The target is a putative exonuclease from Vapseptimavirus VAP7.

Target sequence: MVGLNSLKTLKQERLIRSRTFQHRPVPVIELNCTTTDNGRWYELPGSSEKLFSITTMLSKTSDDDWLLEWREALGAEKADEETERACVRGEAVHEACEYYINNDPMEKVYKRAGAYHYLFDQIKKHLDKHLGLVICQEIPLHSKVMRLAGRVDLIAFWKGELYIIDFKTSNNYKDREKTEDYGIQLAAYSQCFFEMYGIRIKKFINIISCEQRKDANLIEYTWDEMAPLLAKRVAQFHSLPQS

Starting minibinder: MERKELLKKIKKYVKELKKYEDNKEFKDTFKFFMMLYKMIEDSNNPKLLRAFLIGLKIFLNRIKSYEEEKEK

Here is the predicted structure of the unmutated complex.
């Protein structure tokens, strides 16, 4: 008697939203985005000044040796397949998180997560526990100082403090040394946000869902730690010869 | 490199950079580096001090190259 009703209740409880999220969004300044094989850049409406993407800046100032070694060890075809799989995974989980934070029905959220629902679940438990007021989600940010721009995942209160929050997926846990560029990226968003809205966000977090683990890897950064590293990378980027 | 030595070099490059504080082309980047200098001068982390020093050197060389090009 108890088992059938209990099973039905458990299925319906899985589809019941655990909580909702409050939003107080900042005004958005739209940017035109151009993507090429050589990089991505943005332009303010009515301006021809190129603001290269933060990820282009990081890519052009990175040591690529590990990537080349990985491709050679795996073979080009298999490396391309794994890259595509990782991209599909990242989009599914990232958009499922976006729908969840937008208070969409759980059916829509889990339909978007698809086969990657378990990776979304790793993130959801932390969102339920720690995410507060949402300030912006998926908006363009730009910096005249750095001459860079990008699209930030999430700026919101986290454990009661204002954070820049970024969702990632990975095969396994990464140590802090391997995620340094992620932290620099978030510091770049902090500089953009400060120039655009006048508030210095000093705390950042990556929430990295992991296929080979039962929980997300949570990596925190601070402006004080990342800003000197950001300044070095920005200086290096703008000293590169034109291609 | 010791914290004291890194800060000494940083202060030297900041002094040199200040000679260009009125350059309109680099006004915003100059302000960015000065803001970070105020933050970093109390740091005990040599990695952050070294990164900042490298950025300073690169920026200063860029300004000097700009001034040489302008004088041609």
């Amino acid at each position: 008697m108890v088992g059938l009703n209990s099973l039905k209740t458990l299925k319906q409880e899985r589809l019941i939203r655990s909580r909702t999220f409050q939003h107080r969004p900042v005004p958005v300044i739209e940017l035109n985005c151009t993507t090429t094989d050589n990089g991505r850049w943005y332009e303010l409406p009515g301006s021809s000044e190129k603001l290269f993407s933060i990820t282009t800046m990081l890519s052009k100032t990175s040591d690529d040796d590990w990537l080349l070694e990985w491709r050679e060890a795996l073979g080009a075809e298999k490396a391309d397949e794994e890259t595509e799989r990782a991209c599909v995974r990242g989009e599914a989980v990232h958009e499922a998180c976006e729908y969840y934070i937008n208070n969409d029905p759980m059916e829509k959220v889990y339909k978007r997560a698809g086969a990657y629902h378990y990776l979304f679940d790793q993130i959801k438990k932390h969102l339920d526990k720690h995410l507060g007021l949402v300030i912006c989600q998926e908006i363009p940010l730009h910096s005249k100082v750095m001459r860079l721009a990008g699209r930030v995942d999430l700026i919101a209160f986290w454990k009661g403090e204002l954070y820049i929050i970024d969702f990632k997926t990975s095969n396994n846990y990464k140590d802090r040394e391997k995620t340094e560029d992620y932290g620099i990226q978030l510091a770049a968003y902090s500089q953009c946000f400060f120039e655009m809205y006048g508030i210095r966000i000093k705390k950042f977090i990556n929430i990295i869902s992991c296929e080979q683990r039962k929980d997300a890897n949570l990596i925190e950064y601070t402006w004080d730690e990342m800003a000197p590293l950001l300044a070095k990378r920005v200086a290096q980027f703008h000293s590169l010869p034109q291609s | 490199m010791e914290r004291k030595e890194l800060l000494k070099k940083i202060k030297k490059y900041v002094k040199e950079l200040k000679k260009y504080e009125d350059n309109k082309e680099f006004k915003d980047t100059f302000k960015f580096f000065m803001m970070l200098y105020k933050m970093i001068e109390d740091s005990n982390n040599p990695k952050l001090l070294r990164a900042f020093l490298i950025g300073l050197k690169i920026f200063l060389n860029r300004i000097k190259s700009y001034e040489e090009e302008k004088e041609k």

All structures and binding changes described here were predicted by computation, and none was checked by measurement.

## Trial 1: positions 35 and 36

The first trial changed two residues in the binder's second helix, M to Y at position 35 and L to M at position 36. M35 only grazed the target's Q191, R200 and W223, while L36 rested against its W223 and A227.

Predicted affinity decreased sharply, and the starting design remained the reference, the best design so far. The variant could not be placed reliably on the target. A rigid tyrosine may have been hard to accommodate, but the two substitutions were not tested separately.

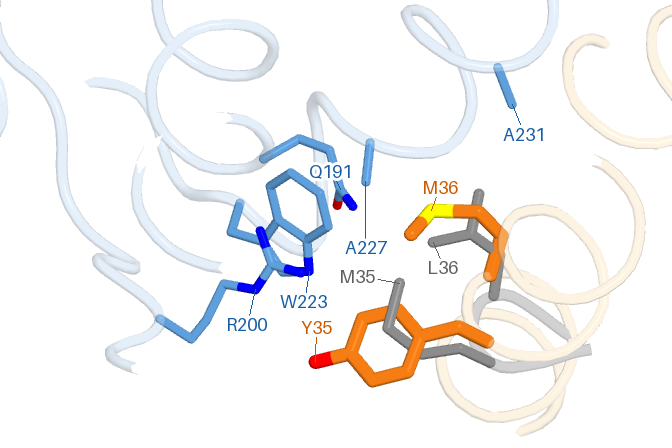
M to Y at position 35 and L to M at position 36 near target Q191, R200, W223 and A227, with old side chains in gray, new ones in orange and target residues in blue. Each close-up shows one of several predicted models, with close polar atoms joined by dashes; the description keeps to bonds found in a majority of the models.

## Trial 2: positions 51 and 62

Both substitutions lay in the third helix: A to L at position 51 and R to T at position 62. A51 sat against target L229 and K232. R62 leaned on target H238, close to the like charge of target R147.

The pair was far inferior by the score and was dropped. No dependable binding mode emerged. Leucine may have crowded a space suited to alanine, or threonine may have been too short to reach H238.

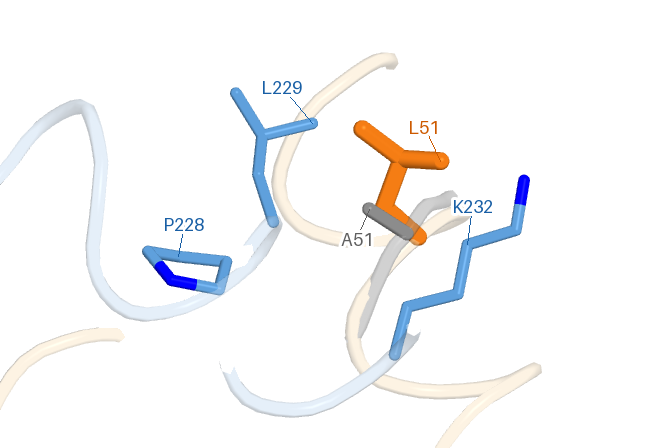
A to L at position 51, with target P228, L229 and K232.

## Trial 3: positions 28 and 58

This trial combined D to E at position 28 with I to Y at position 58. In the reference, D28 touched target V145, and I58 lay across target A235 and Q236.

The predicted effect was strongly negative, so neither substitution was kept. The model left the binder's placement uncertain. Glutamate preserved the charge, which made the bulky tyrosine the more natural suspect, although either could have been responsible.

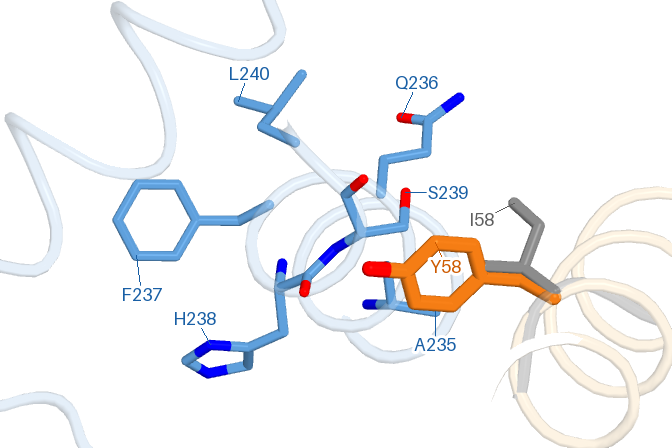
I to Y at position 58, overlaid on the reference pose near target A235, Q236 and S239.

## Trial 4: positions 32 and 51

F to M at position 32 was paired with A to L at position 51. The ring of F32 contacted target V145, Q191 and A231, and A51 faced target L229 and K232.

These substitutions were expected to reduce affinity greatly, and the reference stood. Again there was no trustworthy complex. Leucine at 51 had now appeared in two poor variants, but losing the broad aromatic face at 32 could also have been costly.

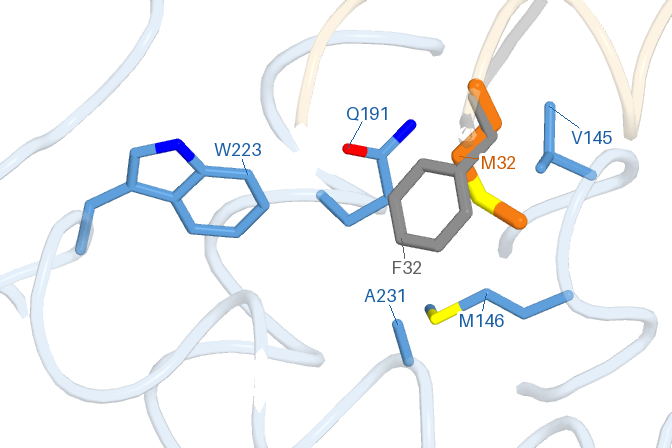
F to M at position 32, overlaid on the reference pose near target V145, Q191 and A231.

## Trial 5: positions 40 and 48

Next came I to K at position 40 and L to F at position 48. Both original residues touched target P228, and L48 also reached target E225 and L229.

By the score, the variant was far inferior and was set aside. Its orientation on the target was unresolved. A charge beside the nonpolar proline, or a stiff ring in place of leucine, might each have disturbed this patch.

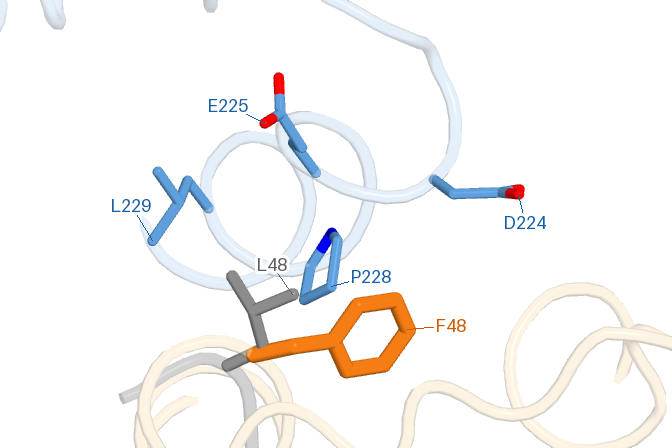
L to F at position 48, with target D224, E225, P228 and L229.

## Trial 6: position 55

The single substitution was G to A at position 55, in the third helix. Having no side chain, G55 made only glancing contact with target K232 and A235.

Predicted affinity increased greatly, and this design became the reference. The new methyl group settled against target A231. Elsewhere, binder M35 gained contact with target W223, K47 with target L229 and A51 with target P228, while binder D28 and F33 lost their contacts with V145 and A231, respectively.

Alanine probably filled a small gap between the two proteins. It also favors helix formation much more than glycine does, so it may have steadied the binding surface.

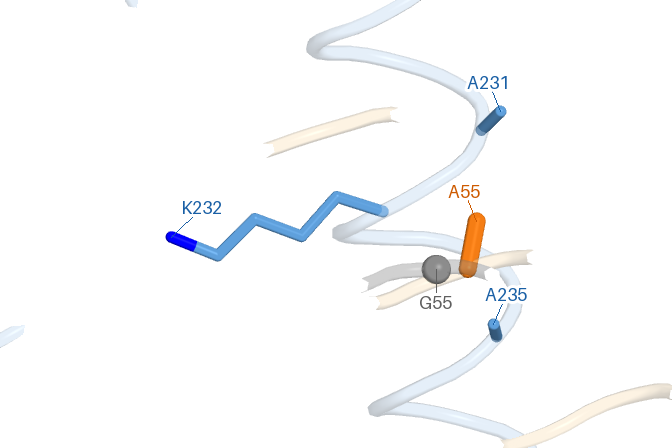
G to A at position 55, with target A231, K232 and A235.

## Trial 7: position 51

With A55 in place, the trial was A to S at position 51. The alanine was nestled among target P228, L229 and K232.

The predicted effect was negative and large, so alanine stayed. No reliable docked structure was obtained. Serine is barely bigger, which suggests that small size alone was not enough. Its hydroxyl may have been buried without a hydrogen-bond partner, and serine is also less favorable in a helix.

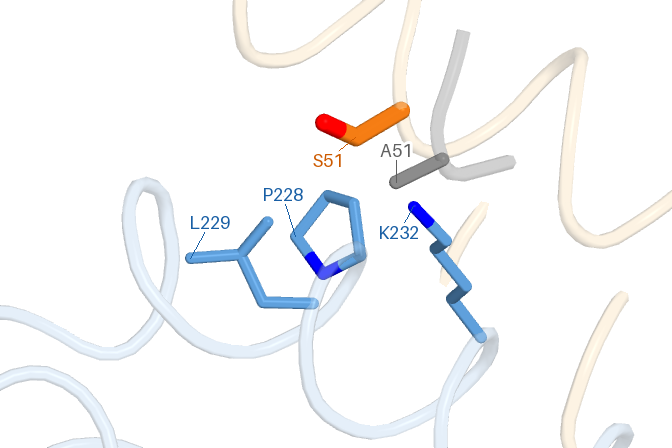
A to S at position 51, with target P228, L229 and K232.

## Trial 8: positions 29 and 32

The second helix received T to M at position 29 and F to W at position 32. T29 just brushed target V145, and F32 lay against target V145, Q191 and A231.

The variant was superior by the score and replaced the reference, carrying M29, W32 and A55 forward. W32 retained the phenylalanine's partners, added target M146, L230 and V234, and formed a hydrogen bond to Q191. M29 made only light contact with target V145, V234 and H238.

Binder A55 also picked up target K232, and R62 rested on target H238. In exchange, binder M35, L36 and K47 loosened from target W223, A227 and L229, respectively. Tryptophan plausibly suited this mostly nonpolar site by offering both a larger ring and an NH donor, but its contribution was not separated from the methionine's.

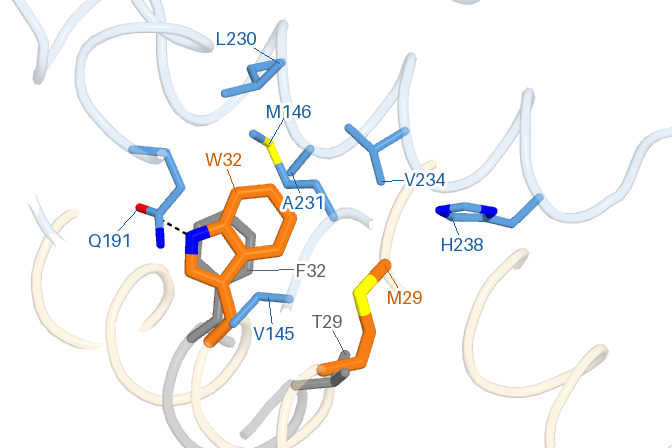
T to M at position 29 and F to W at position 32, with target V145, M146, Q191, L230, A231, V234 and H238.

## Trial 9: position 62

R to E at position 62 reversed a charge. The arginine lay against target H238 and near the positively charged target R147.

The substitution was expected to reduce affinity and was not adopted. E62 hardly reached H238 and made no salt bridge with R147. The contact provided by arginine's long side chain apparently mattered more than relieving the repulsion.

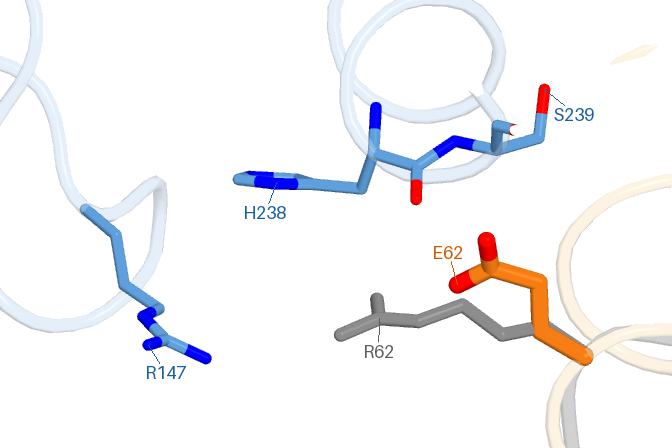
R to E at position 62, with target R147, H238 and S239.

## Trial 10: position 36

This trial made one substitution, L to N at position 36. In the current reference, L36 was only loosely in touch with target W223, A227 and A231.

Predicted affinity decreased, and leucine was retained. N36 skimmed target A227 and P228. Binder M29 gained contacts with target V145 and H238, and R62 a hydrogen bond to H238, but these did not compensate. Even a loosely packed leucine may have helped by covering nonpolar surface and supporting its helix, both of which asparagine does poorly.

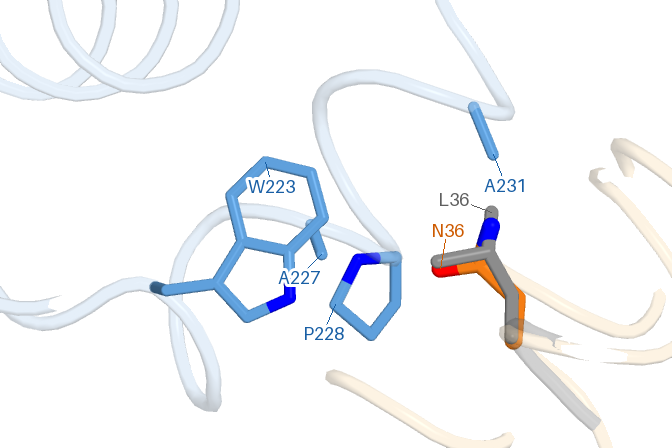
L to N at position 36, with target W223, A227, P228 and A231.

## Trial 11: position 51

The substitution was A to R at position 51, where alanine contacted target L229 and K232.

The result was far inferior by the score, leaving the reference unchanged. The model found no convincing arrangement of the two chains. Arginine would have brought bulk and a positive charge next to K232. Together with the serine and leucine variants, this suggested a site requiring a side chain both small and nonpolar.

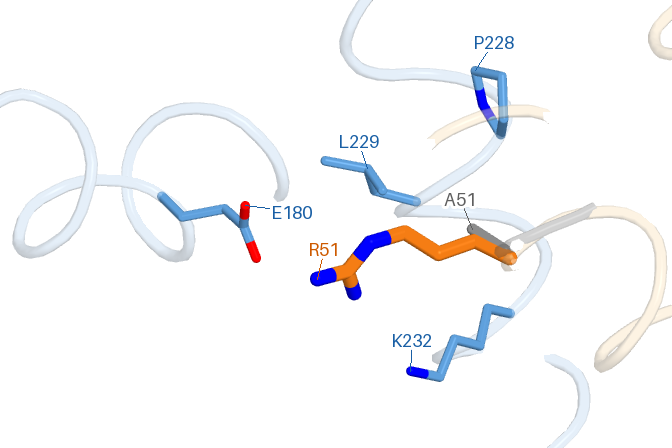
A to R at position 51, overlaid on the reference pose near target P228, L229 and K232.

## Trial 12: positions 28 and 52

D to K at position 28 came together with F to L at position 52. D28 touched target V145 in the current reference, and F52 had marginal contact with target P228.

The predicted effect was strongly negative, and both were discarded. The binder shifted, and neither new residue held a consistent contact with the target. Binder M39, L48 and A55 lost their contacts with target P228, L229 and K232, respectively. F52 may have supported the binder's own core, but the original contacts did not explain so large a change.

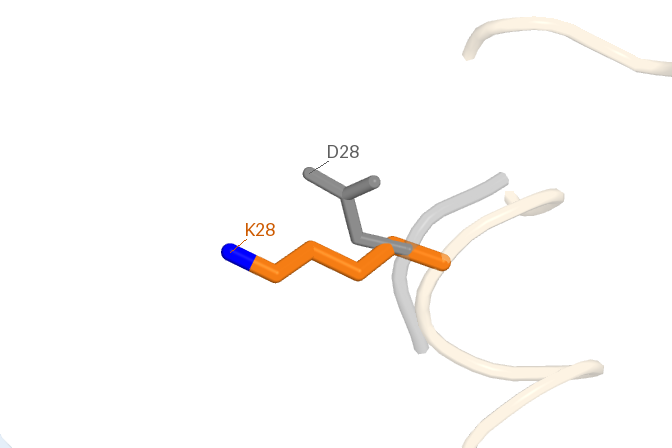
D to K at position 28, with the old binder overlaid on the new pose and no target residue near enough to draw.

## Trial 13: position 48

Here the substitution was L to M at position 48. The leucine spanned target E225, P228 and L229.

Predicted affinity was essentially unchanged, and the reference kept L48. Of those three partners, M48 held only P228, while binder M29 gained target V234 and A51 gained P228. A flexible nonpolar side chain of similar size seemed tolerable, with small adjustments elsewhere perhaps offsetting the lost contacts.

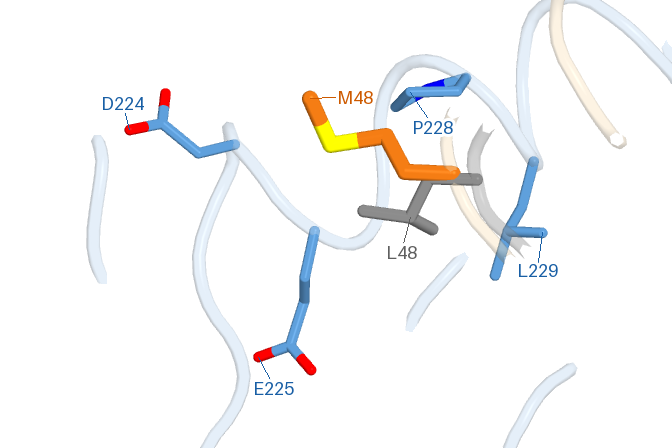
L to M at position 48, with target D224, E225, P228 and L229.

## Trial 14: positions 32 and 62

W to Q at position 32 was combined with R to Y at position 62. W32 contacted target V145, M146, L230, A231 and V234 and hydrogen-bonded to target Q191. R62 rested on target H238, near R147.

The pair was expected to reduce affinity substantially and was rejected. No well-defined complex was predicted. Glutamine can form hydrogen bonds but cannot replace tryptophan's nonpolar surface, a likely cost, though the tyrosine may have contributed too.

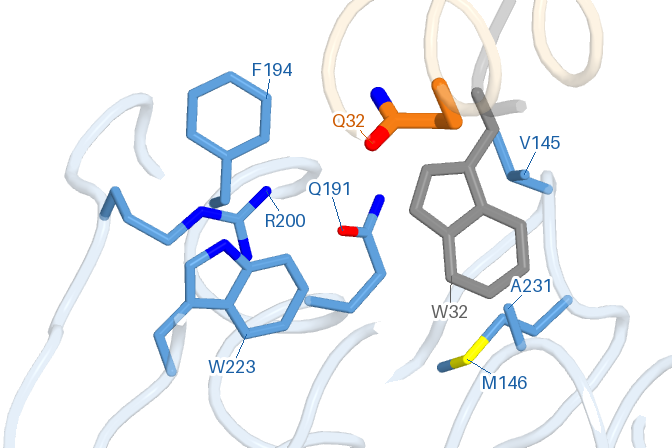
W to Q at position 32, with target V145, M146, Q191 and A231.

## Trial 15: position 40

The trial was I to L at position 40, a residue whose one target partner was P228.

The predicted effect was neutral, so isoleucine remained. L40 lay against the same proline, and binder M29 gained contact with target V145. Either isomer apparently supplied enough nonpolar surface here.

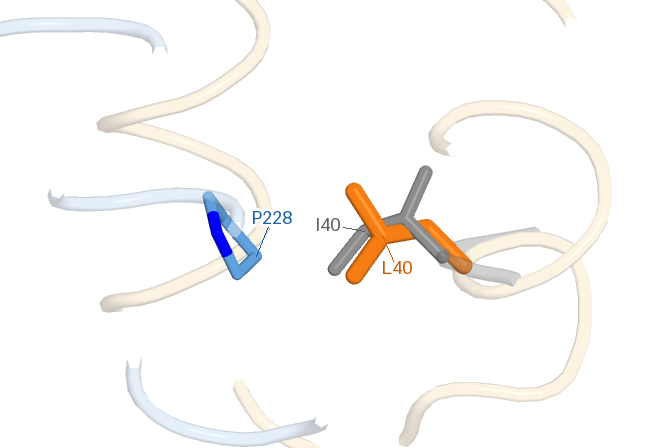
I to L at position 40, with target P228.

## Trial 16: positions 36 and 58

Two aromatic residues were introduced, L to W at position 36 and I to F at position 58. L36 lightly touched target W223, A227 and A231, while I58 sat on target A235 and Q236.

Predicted affinity decreased steeply, and the reference was retained. The binder's position could not be established. As with tyrosine at 58, a ring may have been too bulky against the target helix, but both variants carried a second substitution.

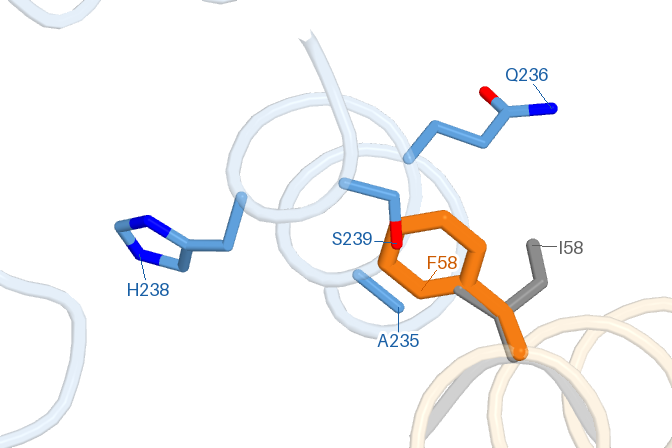
I to F at position 58, overlaid on the reference pose near target A235, Q236 and S239.

## Trial 17: position 47

K to D at position 47 replaced a lysine in the third helix that formed a salt bridge with target E180.

This variant was far inferior by the score and was not carried forward. It yielded no credible bound structure. Aspartate would have removed the salt bridge and faced E180 with a like charge, which probably accounted for the result.

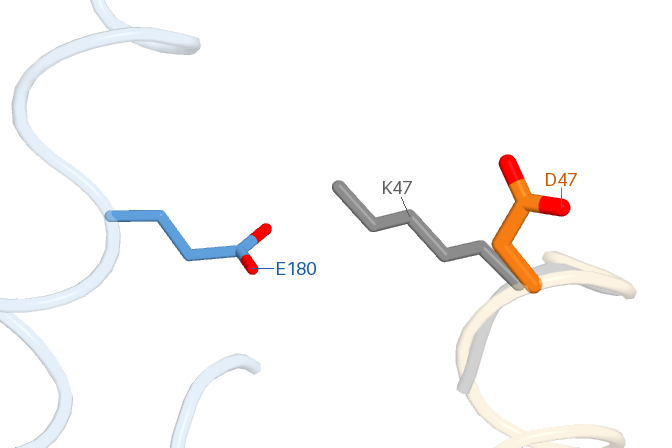
K to D at position 47, overlaid on the reference pose near target E180.

## Trial 18: position 55

The substitution was A to Q at position 55, where the methyl group met target A231 and K232.

The predicted effect was large and negative, so A55 was kept. The prediction did not settle on a reliable placement. Glycine had probably left this space underfilled, whereas glutamine was likely too long and polar for it.

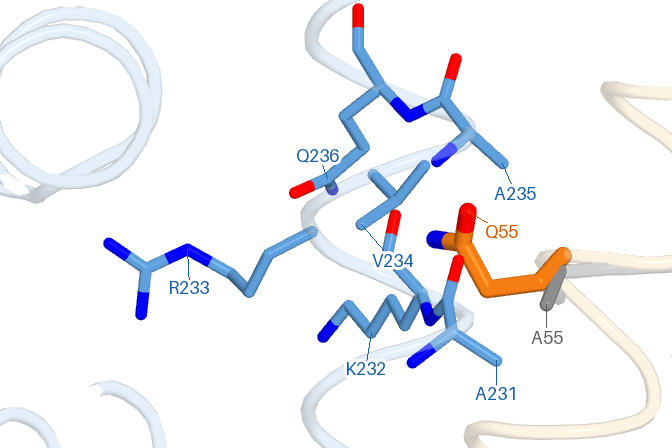
A to Q at position 55, overlaid on the reference pose near target A231, K232 and A235.

## The resulting design and what the target favors

The best design was the one from trial 8, with T to M at position 29, F to W at position 32 and G to A at position 55. It was far superior to the start by the score, and its interface was predicted with confidence.

Final minibinder: MERKELLKKIKKYVKELKKYEDNKEFKDMFKWFMMLYKMIEDSNNPKLLRAFLIALKIFLNRIKSYEEEKEK

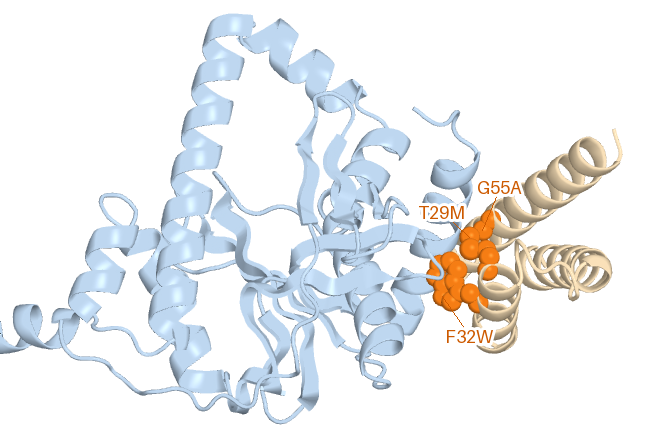
The whole final complex, with the target in pale blue, the binder in pale orange and the side chains that differ from the start as orange spheres.

The predictions favored a close fit along the target's helical stretch from D224 to H238. The clearest preference was for alanine at binder positions 51 and 55, facing target L229, A231 and K232. At position 32 they favored a large aromatic residue, with tryptophan, introduced alongside M29, covering the patch around target V145 and V234 and hydrogen-bonding to Q191.

Around target P228, medium-sized nonpolar side chains suited the binder: M39, isoleucine or leucine at 40, and leucine or methionine at 48. Leucine was preferred to asparagine at 36. The predictions also favored a positive residue at 47 opposite target E180, and arginine over glutamate at 62 against target H238, despite the nearby R147.

The substitutions to avoid, by these predictions, were polar or long side chains at 51 and 55, glycine at 55, and acidic residues at 47 and 62. Aromatic rings at 35, 36, 48 and 58 also appeared only in poor variants, but each came with another substitution, so that warning was less certain.